Mutating a minibinder against a HotDog domain dehydratase

The target is a predicted 3-hydroxylacyl-ACP dehydratase, HotDog domain, from Gammaproteobacteria.

Target sequence: MDTSTLSAPLPPIADLLPHSAPMVLLDSITQWDEQNIRCQAHSHLQPDNPLRDAGVLSVFAGVEYAAQAMAAHARLLSPAAAGGPPRKGFLAVASKLNASVDVLDSLSAPMHIEANMLAHNADSSLYAFSLTADGQTLLTGQLTAVTVSDNSTD

Starting binder sequence: MKEKKEKLKKELEELVKKLEELVEKERKKGKPRKDLIYRVKVKIQSKYGIIEYEFIAKNISHPRRNSMLNVILRRLGDDEVGEIVDVKIERQ

Backbone model:
């Protein structure tokens, strides 16, 4: 019996994100646990990718891919919070960004996004991330996300 | 496009042009492109507070392609963008 079939299927990644097409950049979650998430994407191959500027997709678009992986991971970690007040998050810091290529336009392979939680508290989280394609690292860095409750301030 | 976002876009384009000028100046001195490594830190005032982006610009053959321009514009909402309040470019 295939044990992967017996596991509860993950929800579509679009249901975990506050975006709608075409801004949902990730295809699926391929693996996750309490500290880590791995995702796959093909949206860099699409001409209508919303992060393109004059047809060019910067390697730093990978920051948005990683941010979406972090958002999906946060939703998976807090299923009980899904019934609580809505939470709003934003990316307060993007640091240590290190790119090995200039653009994503020359890729023909799927991209893989890994995000690893390094630290967290009630209102913020720090992840290290990597963006790879065809076994090659394209971008690495660290992202700090902060959550704010809209219900408490309005 | 909202006026605030258009202003931020122009400021980011100016940052890209400044990086292009720095790279070209060093290339005219015979420095190979792979040796031109810059740390860039940008601070942007938003309604959420100061947002900071820091990246290492290296192996850039076309600094416009290596800019965070479109990513920054997409992270900030149309009504919530602010202005760049600090830029540091440091050659490594």
């Amino acid at each position: 019996m295939d044990t992967s079939t017996l596991s509860a299927p993950l929800p579509p990644i679009a249901d975990l994100l506050p975006h709608s097409a075409p801004m949902v950049l990730l295809d699926s979650i391929t693996q996750w646990d309490e500290q880590n998430i791995r995702c796959q994407a093909h949206s860099h191959l699409q001409p209508d990718n919303p992060l393109r500027d004059a047809g060019v997709l910067s390697v730093f678009a990978g920051v948005e891919y990683a941010a979406q992986a972090m958002a999906a991971h946060a939703r998976l970690l807090s299923p009980a919070a899904a019934g609580g007040p809505p939470r709003k998050g934003f990316l307060a810091v993007a640091s240590k960004l290190n790119a090995s290529v200039d653009v994503l336009d020359s890729l023909s392979a799927p991209m893989h996004i890994e995000a690893n939680m390094l630290a967290h508290n009630a209102d913020s989280s720090l992840y290290a991330f990597s963006l790879t394609a065809d076994g090659q690292t394209l971008l690495t860095g660290q992202l700090t996300a902060v959550t704010v409750s809209d219900n408490s301030t309005d | 496009m909202k006026e605030k976002k258009e202003k931020l876009k122009k400021e980011l384009e100016e940052l890209v042009k400044k990086l292009e000028e720095l790279v070209e100046k060093e290339r005219k001195k015979g420095k190979p492109r792979k040796d031109l490594i810059y740390r860039v830190k940008v601070k942007i005032q938003s309604k959420y507070g100061i947002i900071e982006y820091e990246f290492i610009a290296k192996n850039i053959s076309h600094p416009r392609r290596n800019s965070m321009l479109n990513v920054i514009l997409r992270r900030l909402g149309d009504d919530e963008v602010g202005e760049i309040v600090d830029v540091k470019i440091e050659r490594q």

Every structure and binding effect described here is a model's prediction, and none is an experimental finding.

Candidate 1. Could R to K at position 64, in the binder's second helix, weaken the interaction with the target? Result: Unlikely; predicted binding stays similar. R64 only grazes target D53 and A54, and lysine still grazes D53. Elsewhere, binder E54 gains a hydrogen bond to the backbone of target K96. The mutation keeps the positive charge at a site with little contact, which may be why it matters so little. The starting design remains the parent, the best design so far and the basis for the next candidate.

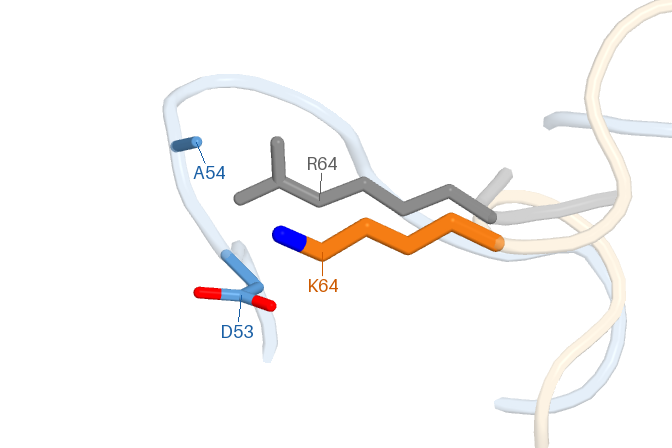
R to K at binder position 64 near target D53 and A54, with the old side chain in gray, the new one in orange and target residues in blue. In every panel, a dashed line is a polar contact in that particular model; only those that persist from model to model count as bonds in the text.

Candidate 2. Can a binder with R to H at loop position 75 out-bind the parent? Result: No, it is predicted to fall short. R75 lies against target E64 and forms a salt bridge with it. Histidine hydrogen-bonds to that glutamate and rests on target L91, but the salt bridge is gone. Being shorter and mostly uncharged at neutral pH, histidine is probably a poorer partner for the acid. The parent keeps R75.

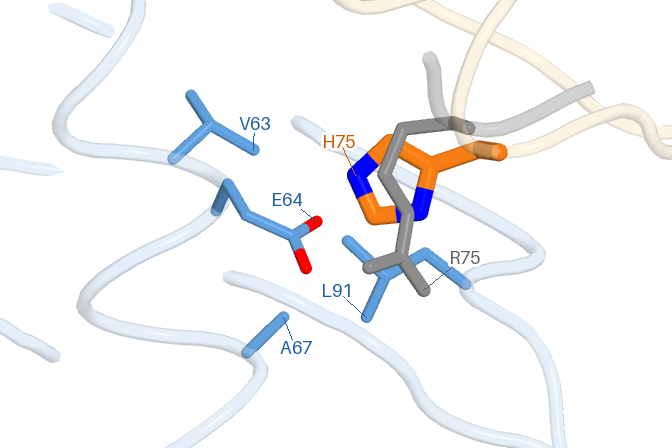
R to H at binder position 75, with target V63, E64, A67 and L91.

Candidate 3. Would you call I to L at position 60, in the binder's second helix, a gain or a loss for binding? Result: Seemingly neither; the prediction is a wash. Neither side chain makes lasting contact with the target, so exchanging these equally sized hydrophobic residues plausibly leaves the interface much as it was. The hydrogen bond from binder E54 to the target K96 backbone appears again, with no evident benefit. The parent stays the same.

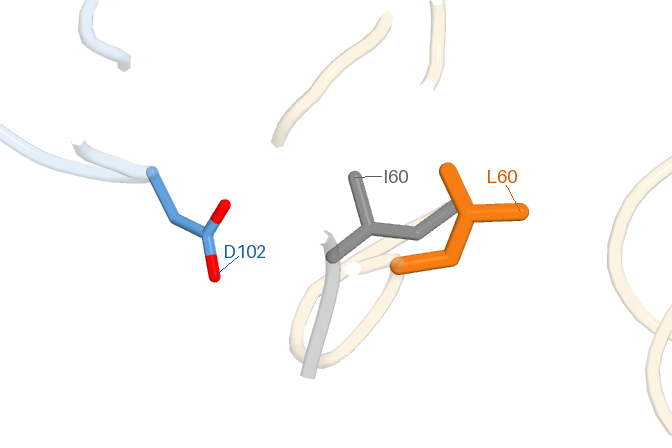
I to L at binder position 60, with target D102.

Candidate 4. Does V to T at binder loop position 71 leave binding unchanged? Result: No, predicted binding goes up. Valine sits against target F60 and V63, whereas threonine sits against target V63 and E64. Threonine has a similar shape with a hydroxyl in place of a methyl, which may suit a spot where hydrophobic surface meets an acid. The binder also shifts on the target, so the cause may be more than local. Binder L76 settles on target F90, and binder E54 hydrogen-bonds to the target K96 backbone. Meanwhile, binder F55 leaves target F60, and binder R74 loses both its hydrogen bond to the target P50 backbone and its contact with target L51. This candidate becomes the parent.

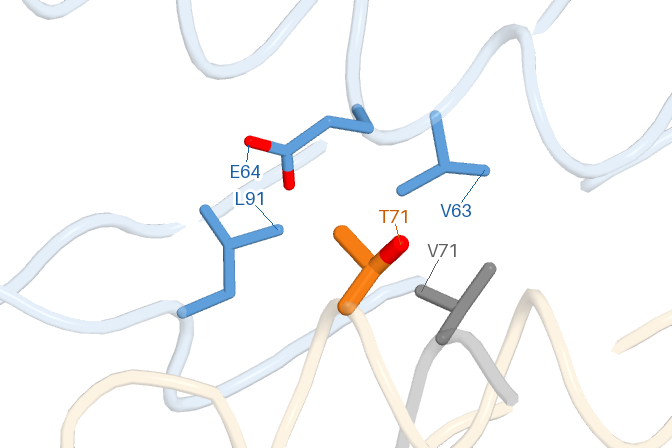
V to T at binder position 71, with target V63, E64 and L91 and the earlier binder superposed on the candidate's pose.

Candidate 5. Could L to R at binder loop position 76 weaken the interaction? Result: Yes, the model suggests it does. Leucine rests on the ring of target F90, while arginine finds no stable partner. The binder moves, pulling its T71 off target V63 and E64 and its R74 off target M23. A new salt bridge from binder R65 to target D102 and contact between binder R75 and target E64 do not compensate. Leucine's compact hydrophobic side chain seems the better fit for F90, and it is retained.

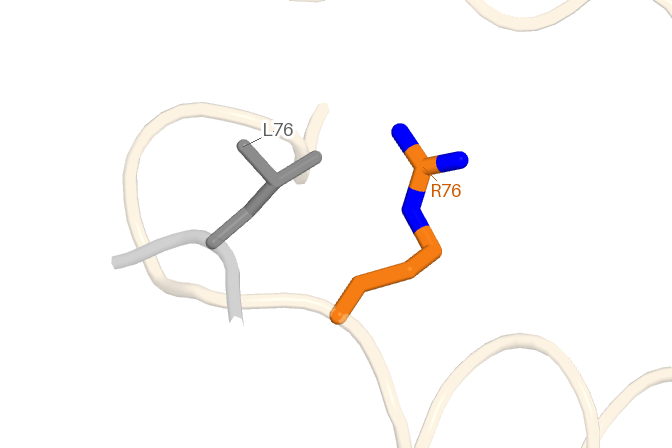
L to R at binder position 76, with the earlier binder superposed on the candidate's pose and no target residue near enough to draw.

Candidate 6. Can a binder with I to Q at loop position 72 out-bind the parent? Result: No, it falls far short in the prediction. I72 only brushes target L91 and A94, yet with glutamine the model cannot place the binder reliably. Such light contacts do not explain so large a loss. Isoleucine may help shape the loop beside this hydrophobic stretch of target strand, a job a flexible polar amide could do poorly. The mutation is dropped.

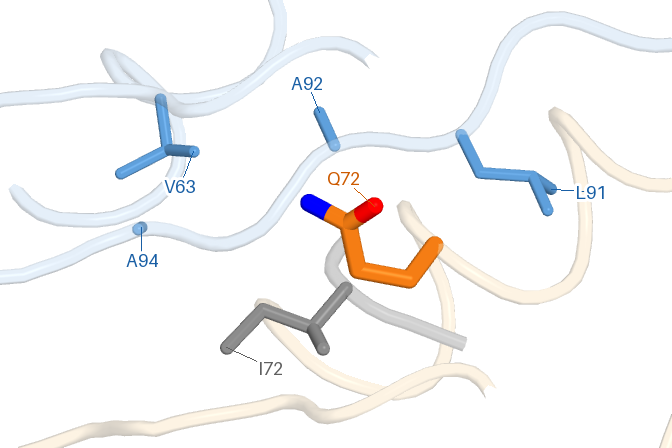
I to Q at binder position 72, with target V63, L91, A92 and A94.

Candidate 7. Is Y to M at position 53, in the binder's second strand, a gain or a loss in your view? Result: Seemingly a large loss of predicted binding. Y53 lies over target A94, in the stretch where binder and target strands pair through their backbones. With methionine, no convincing bound arrangement emerges. A broad, rigid ring may cover the small alanine and support the pairing in a way a flexible chain cannot. Y53 stays.

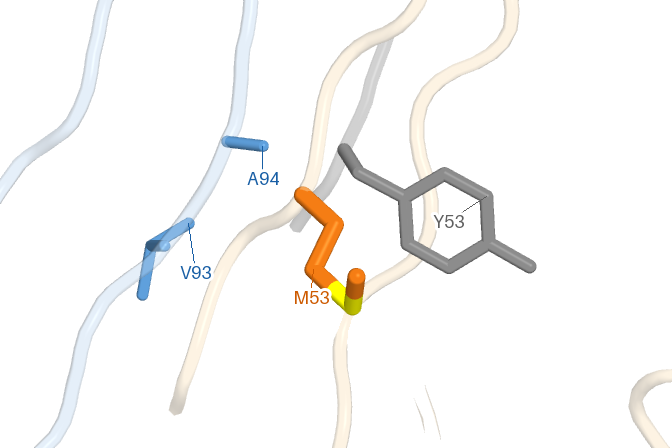
Y to M at binder position 53, with target V93 and A94.

Candidate 8. Do E to Q at binder strand position 54 and I to W at loop position 72 together leave binding unchanged? Result: No, predicted binding drops sharply. In the parent, E54 pairs backbone to backbone with target A94 and L97, leans on target S95 and hydrogen-bonds to the target K96 backbone, while I72 skims target L91 and A94. The candidate has no dependable placement on the target. Glutamine removes a charge and tryptophan adds considerable bulk, but their effects cannot be separated. Neither is kept.

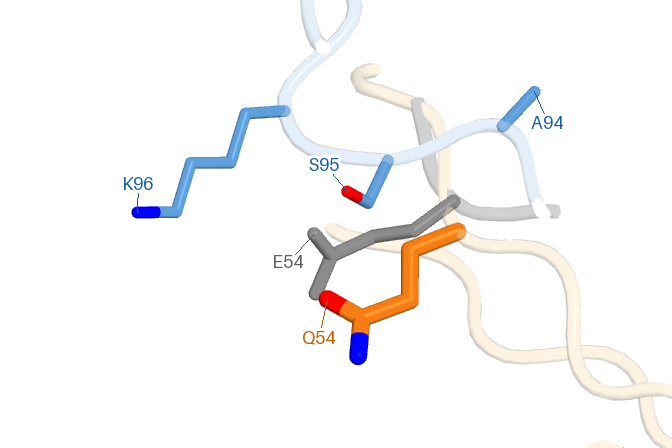
E to Q at binder position 54, with target A94, S95 and K96 and the candidate superposed on the parent's pose.

Candidate 9. Could F to H at binder strand position 55, combined with E to A at loop position 80, weaken the interaction? Result: Yes, it likely weakens it greatly. The parent's F55 lightly touches target L97, and its E80 forms a salt bridge with target K88. The model finds no trustworthy complex for the candidate. Histidine brings polarity next to a leucine, and alanine cannot pair with a lysine's charge, so either could be responsible. The parent is unchanged.

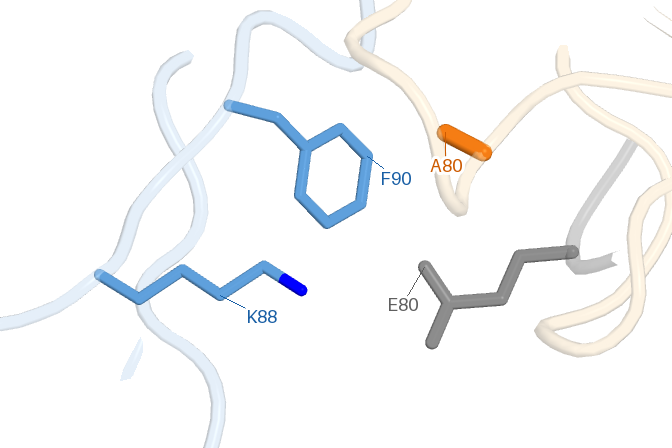
E to A at binder position 80, with target K88 and F90 and the candidate superposed on the parent's pose.

Candidate 10. Can a binder with P to I at position 63, in its second helix, out-bind the parent? Result: Yes, the model predicts it can. Proline barely reaches target S58 and isoleucine makes no persistent contact, so direct packing does not account for the gain. Nearby, binder K58 gains a hydrogen bond to the target A99 backbone, and binder N59 gains one to target D102. Binder F55 returns to target F60 as binder M68 leaves it. Removing proline's constraint on the backbone may let this segment settle more favorably. The candidate, carrying T71 and I63, becomes the parent.

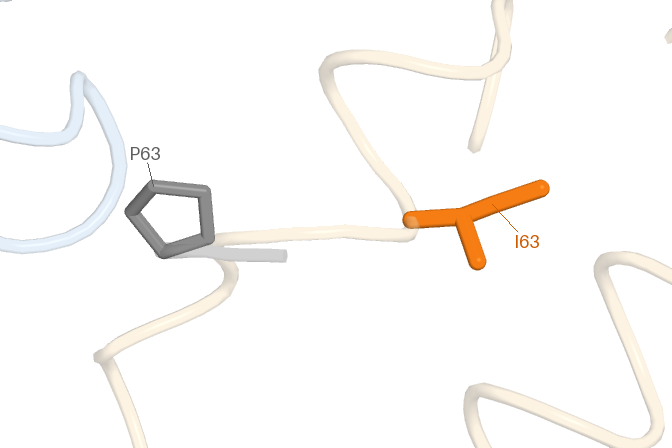
P to I at binder position 63, with the earlier binder superposed on the candidate's pose and no target residue within drawing range.

Candidate 11. Would you judge I to V at position 51, in the binder's second strand, a gain or a loss? Result: Seemingly a loss, and a large one in the prediction. Isoleucine reaches target F90, while valine, a carbon shorter, rests on target A92 instead. The binder shifts, and its E54 gains backbone pairing with target K96. Farther along, binder K58 and H62 lose their hydrogen bonds to the backbone of target A99 and V101, respectively, and binder S61 leaves target D102. Isoleucine's extra reach may hold the whole strand in position. I51 is retained.

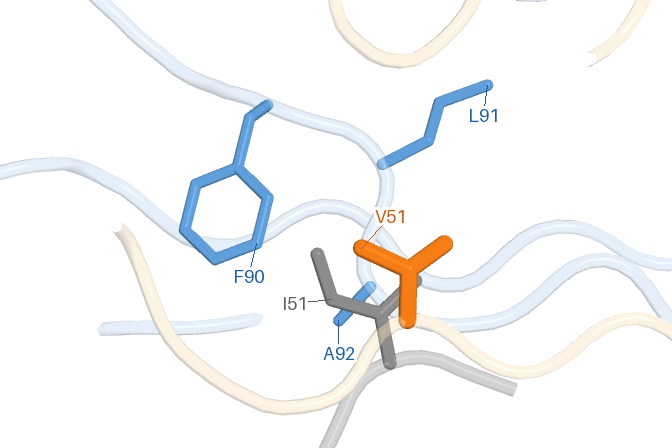
I to V at binder position 51, with target F90, L91 and A92.

Candidate 12. Do Y to S at binder strand position 53 and I to Y at loop position 72 leave binding unchanged? Result: No, computed binding falls steeply. The parent's Y53 covers target A94 and its I72 grazes target L91, but the candidate's position on the target is uncertain. Serine removes a ring at one site and tyrosine adds one at the other. Both sites have already proved sensitive to single mutations, so neither can be singled out here. Both mutations are discarded.

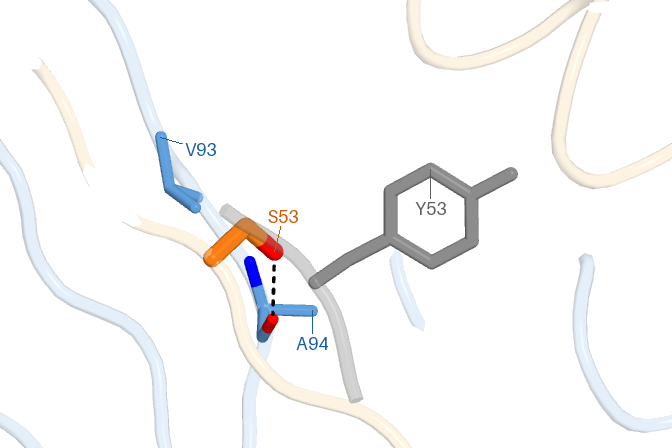
Y to S at binder position 53, with target V93 and A94.

Candidate 13. Could E to D at binder strand position 54, with L to M at loop position 76, weaken the interaction? Result: Yes, it is expected to weaken it severely. E54 pairs its backbone with target A94 and L97, whereas D54 pairs with target A94 and K96 and touches target S95. Methionine gives up leucine's contact with target F90. The binder shifts: its R65 leaves target V56 and S58, and its M68 leaves target V63. New contacts, from binder N70, T71 and R74 to target D53, F60 and the R52 backbone respectively, do not make up for this. Both mutations preserve chemical class, so shape may matter, though the blame cannot be divided. The parent stands.

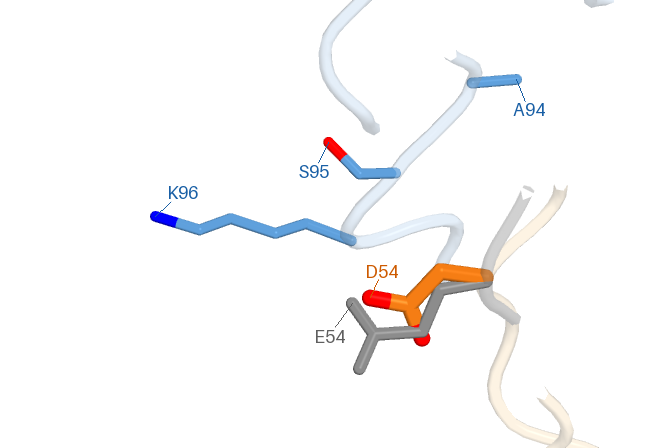
E to D at binder position 54, with target A94, S95 and K96.

Candidate 14. Can a binder with E to K at position 54 and I to E at position 56, both in its second strand, out-bind the parent? Result: No, it is predicted to fall far short. In the parent, both residues pair with the backbone of target L97, and E54 also pairs with target A94. The candidate yields no credible docking arrangement. Although these bonds use backbone atoms, side chains influence how a strand lies. Reversing a charge near target K96 or replacing a strand-favoring isoleucine with an acid could each disturb it. Neither mutation is carried forward.

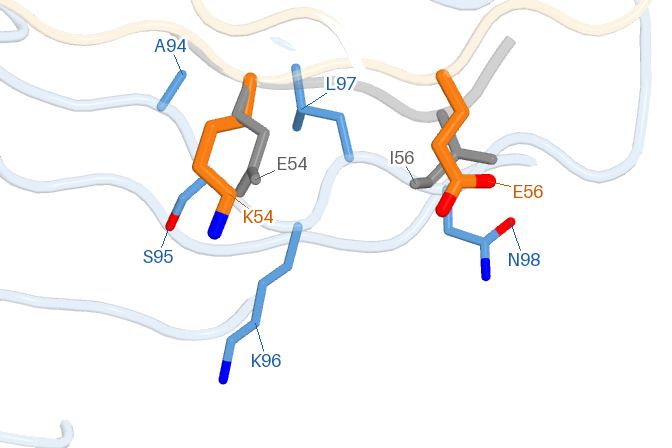
E to K at binder position 54 and I to E at position 56, with target A94, S95, K96, L97 and N98 and the candidate superposed on the parent's pose.

Candidate 15. Are S to T at position 61 and R to K at position 64, both in the binder's second helix, a gain or a loss in your view? Result: Seemingly a large gain in predicted binding. Threonine rests on target D102 as serine did, and neither residue at position 64 holds a lasting contact. Elsewhere, binder Y53 reaches target L97, and binder S67 hydrogen-bonds to target S58 and lies against target F60. Binder M68 releases target V63 and L97, and binder T71 releases target E64. The lysine alone was neutral in an earlier parent, hinting that threonine's added methyl matters, but threonine is never tested alone and the local contacts do not explain the gain. Both mutations are kept.

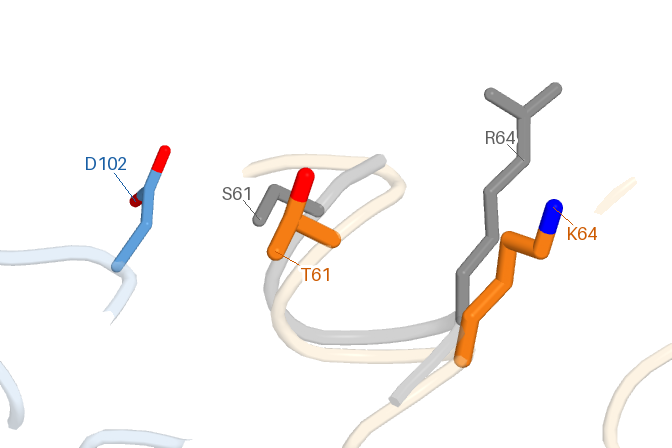
S to T at binder position 61 and R to K at position 64, with target D102.

The best design overall is candidate 15, which carries S to T at position 61, P to I at position 63, R to K at position 64 and V to T at position 71. It is predicted to bind far better than the starting design, and its interface is modelled with confidence.

Final binder sequence: MKEKKEKLKKELEELVKKLEELVEKERKKGKPRKDLIYRVKVKIQSKYGIIEYEFIAKNITHIKRNSMLNTILRRLGDDEVGEIVDVKIERQ

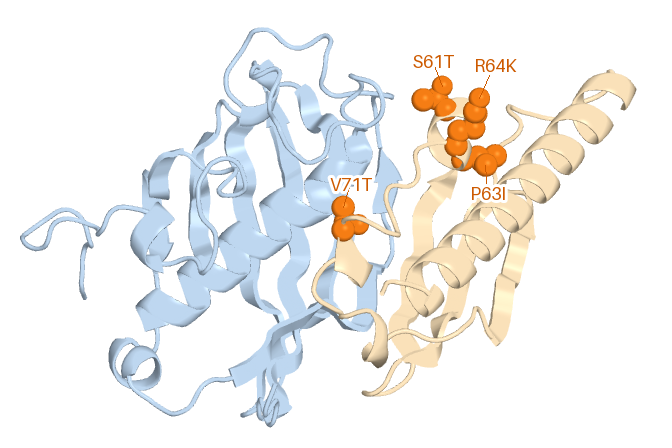
The final complex, with the target in pale blue, the binder in pale orange and side chains that differ from the start as orange spheres.

For this target, the predictions favor a binder strand that pairs through the backbones of E52, E54 and I56 with target A92, A94 and L97. Hydrophobic side chains line this pairing: binder I51 on target F90 and A92, the ring of Y53 on target A94 and L97, and F55 on target F60 and L97. From the binder's loops, I72 lies along target L91, V93 and A94, while Y48 and L76 cover target F90. Complementary charges complete this region, with binder R75 meeting target E64 and binder E80 meeting target K88.

The predictions also favor polar residues at the far end of the strand, where binder K58 hydrogen-bonds to target N98 and A99, and binder N59 and H62 to target D102. The gains come from outside the paired strand: a small polar threonine at binder position 71, isoleucine in place of proline at 63, and T61 together with K64.

The single mutations to avoid in the binder are those tested that shorten I51, remove the ring of Y53, make I72 polar, put a charge in place of L76 or give up the salt bridge of R75. Changes at E54, F55, I56 and E80 fare poorly too, but only ever alongside another mutation, so the predictions support keeping them without showing that each is essential.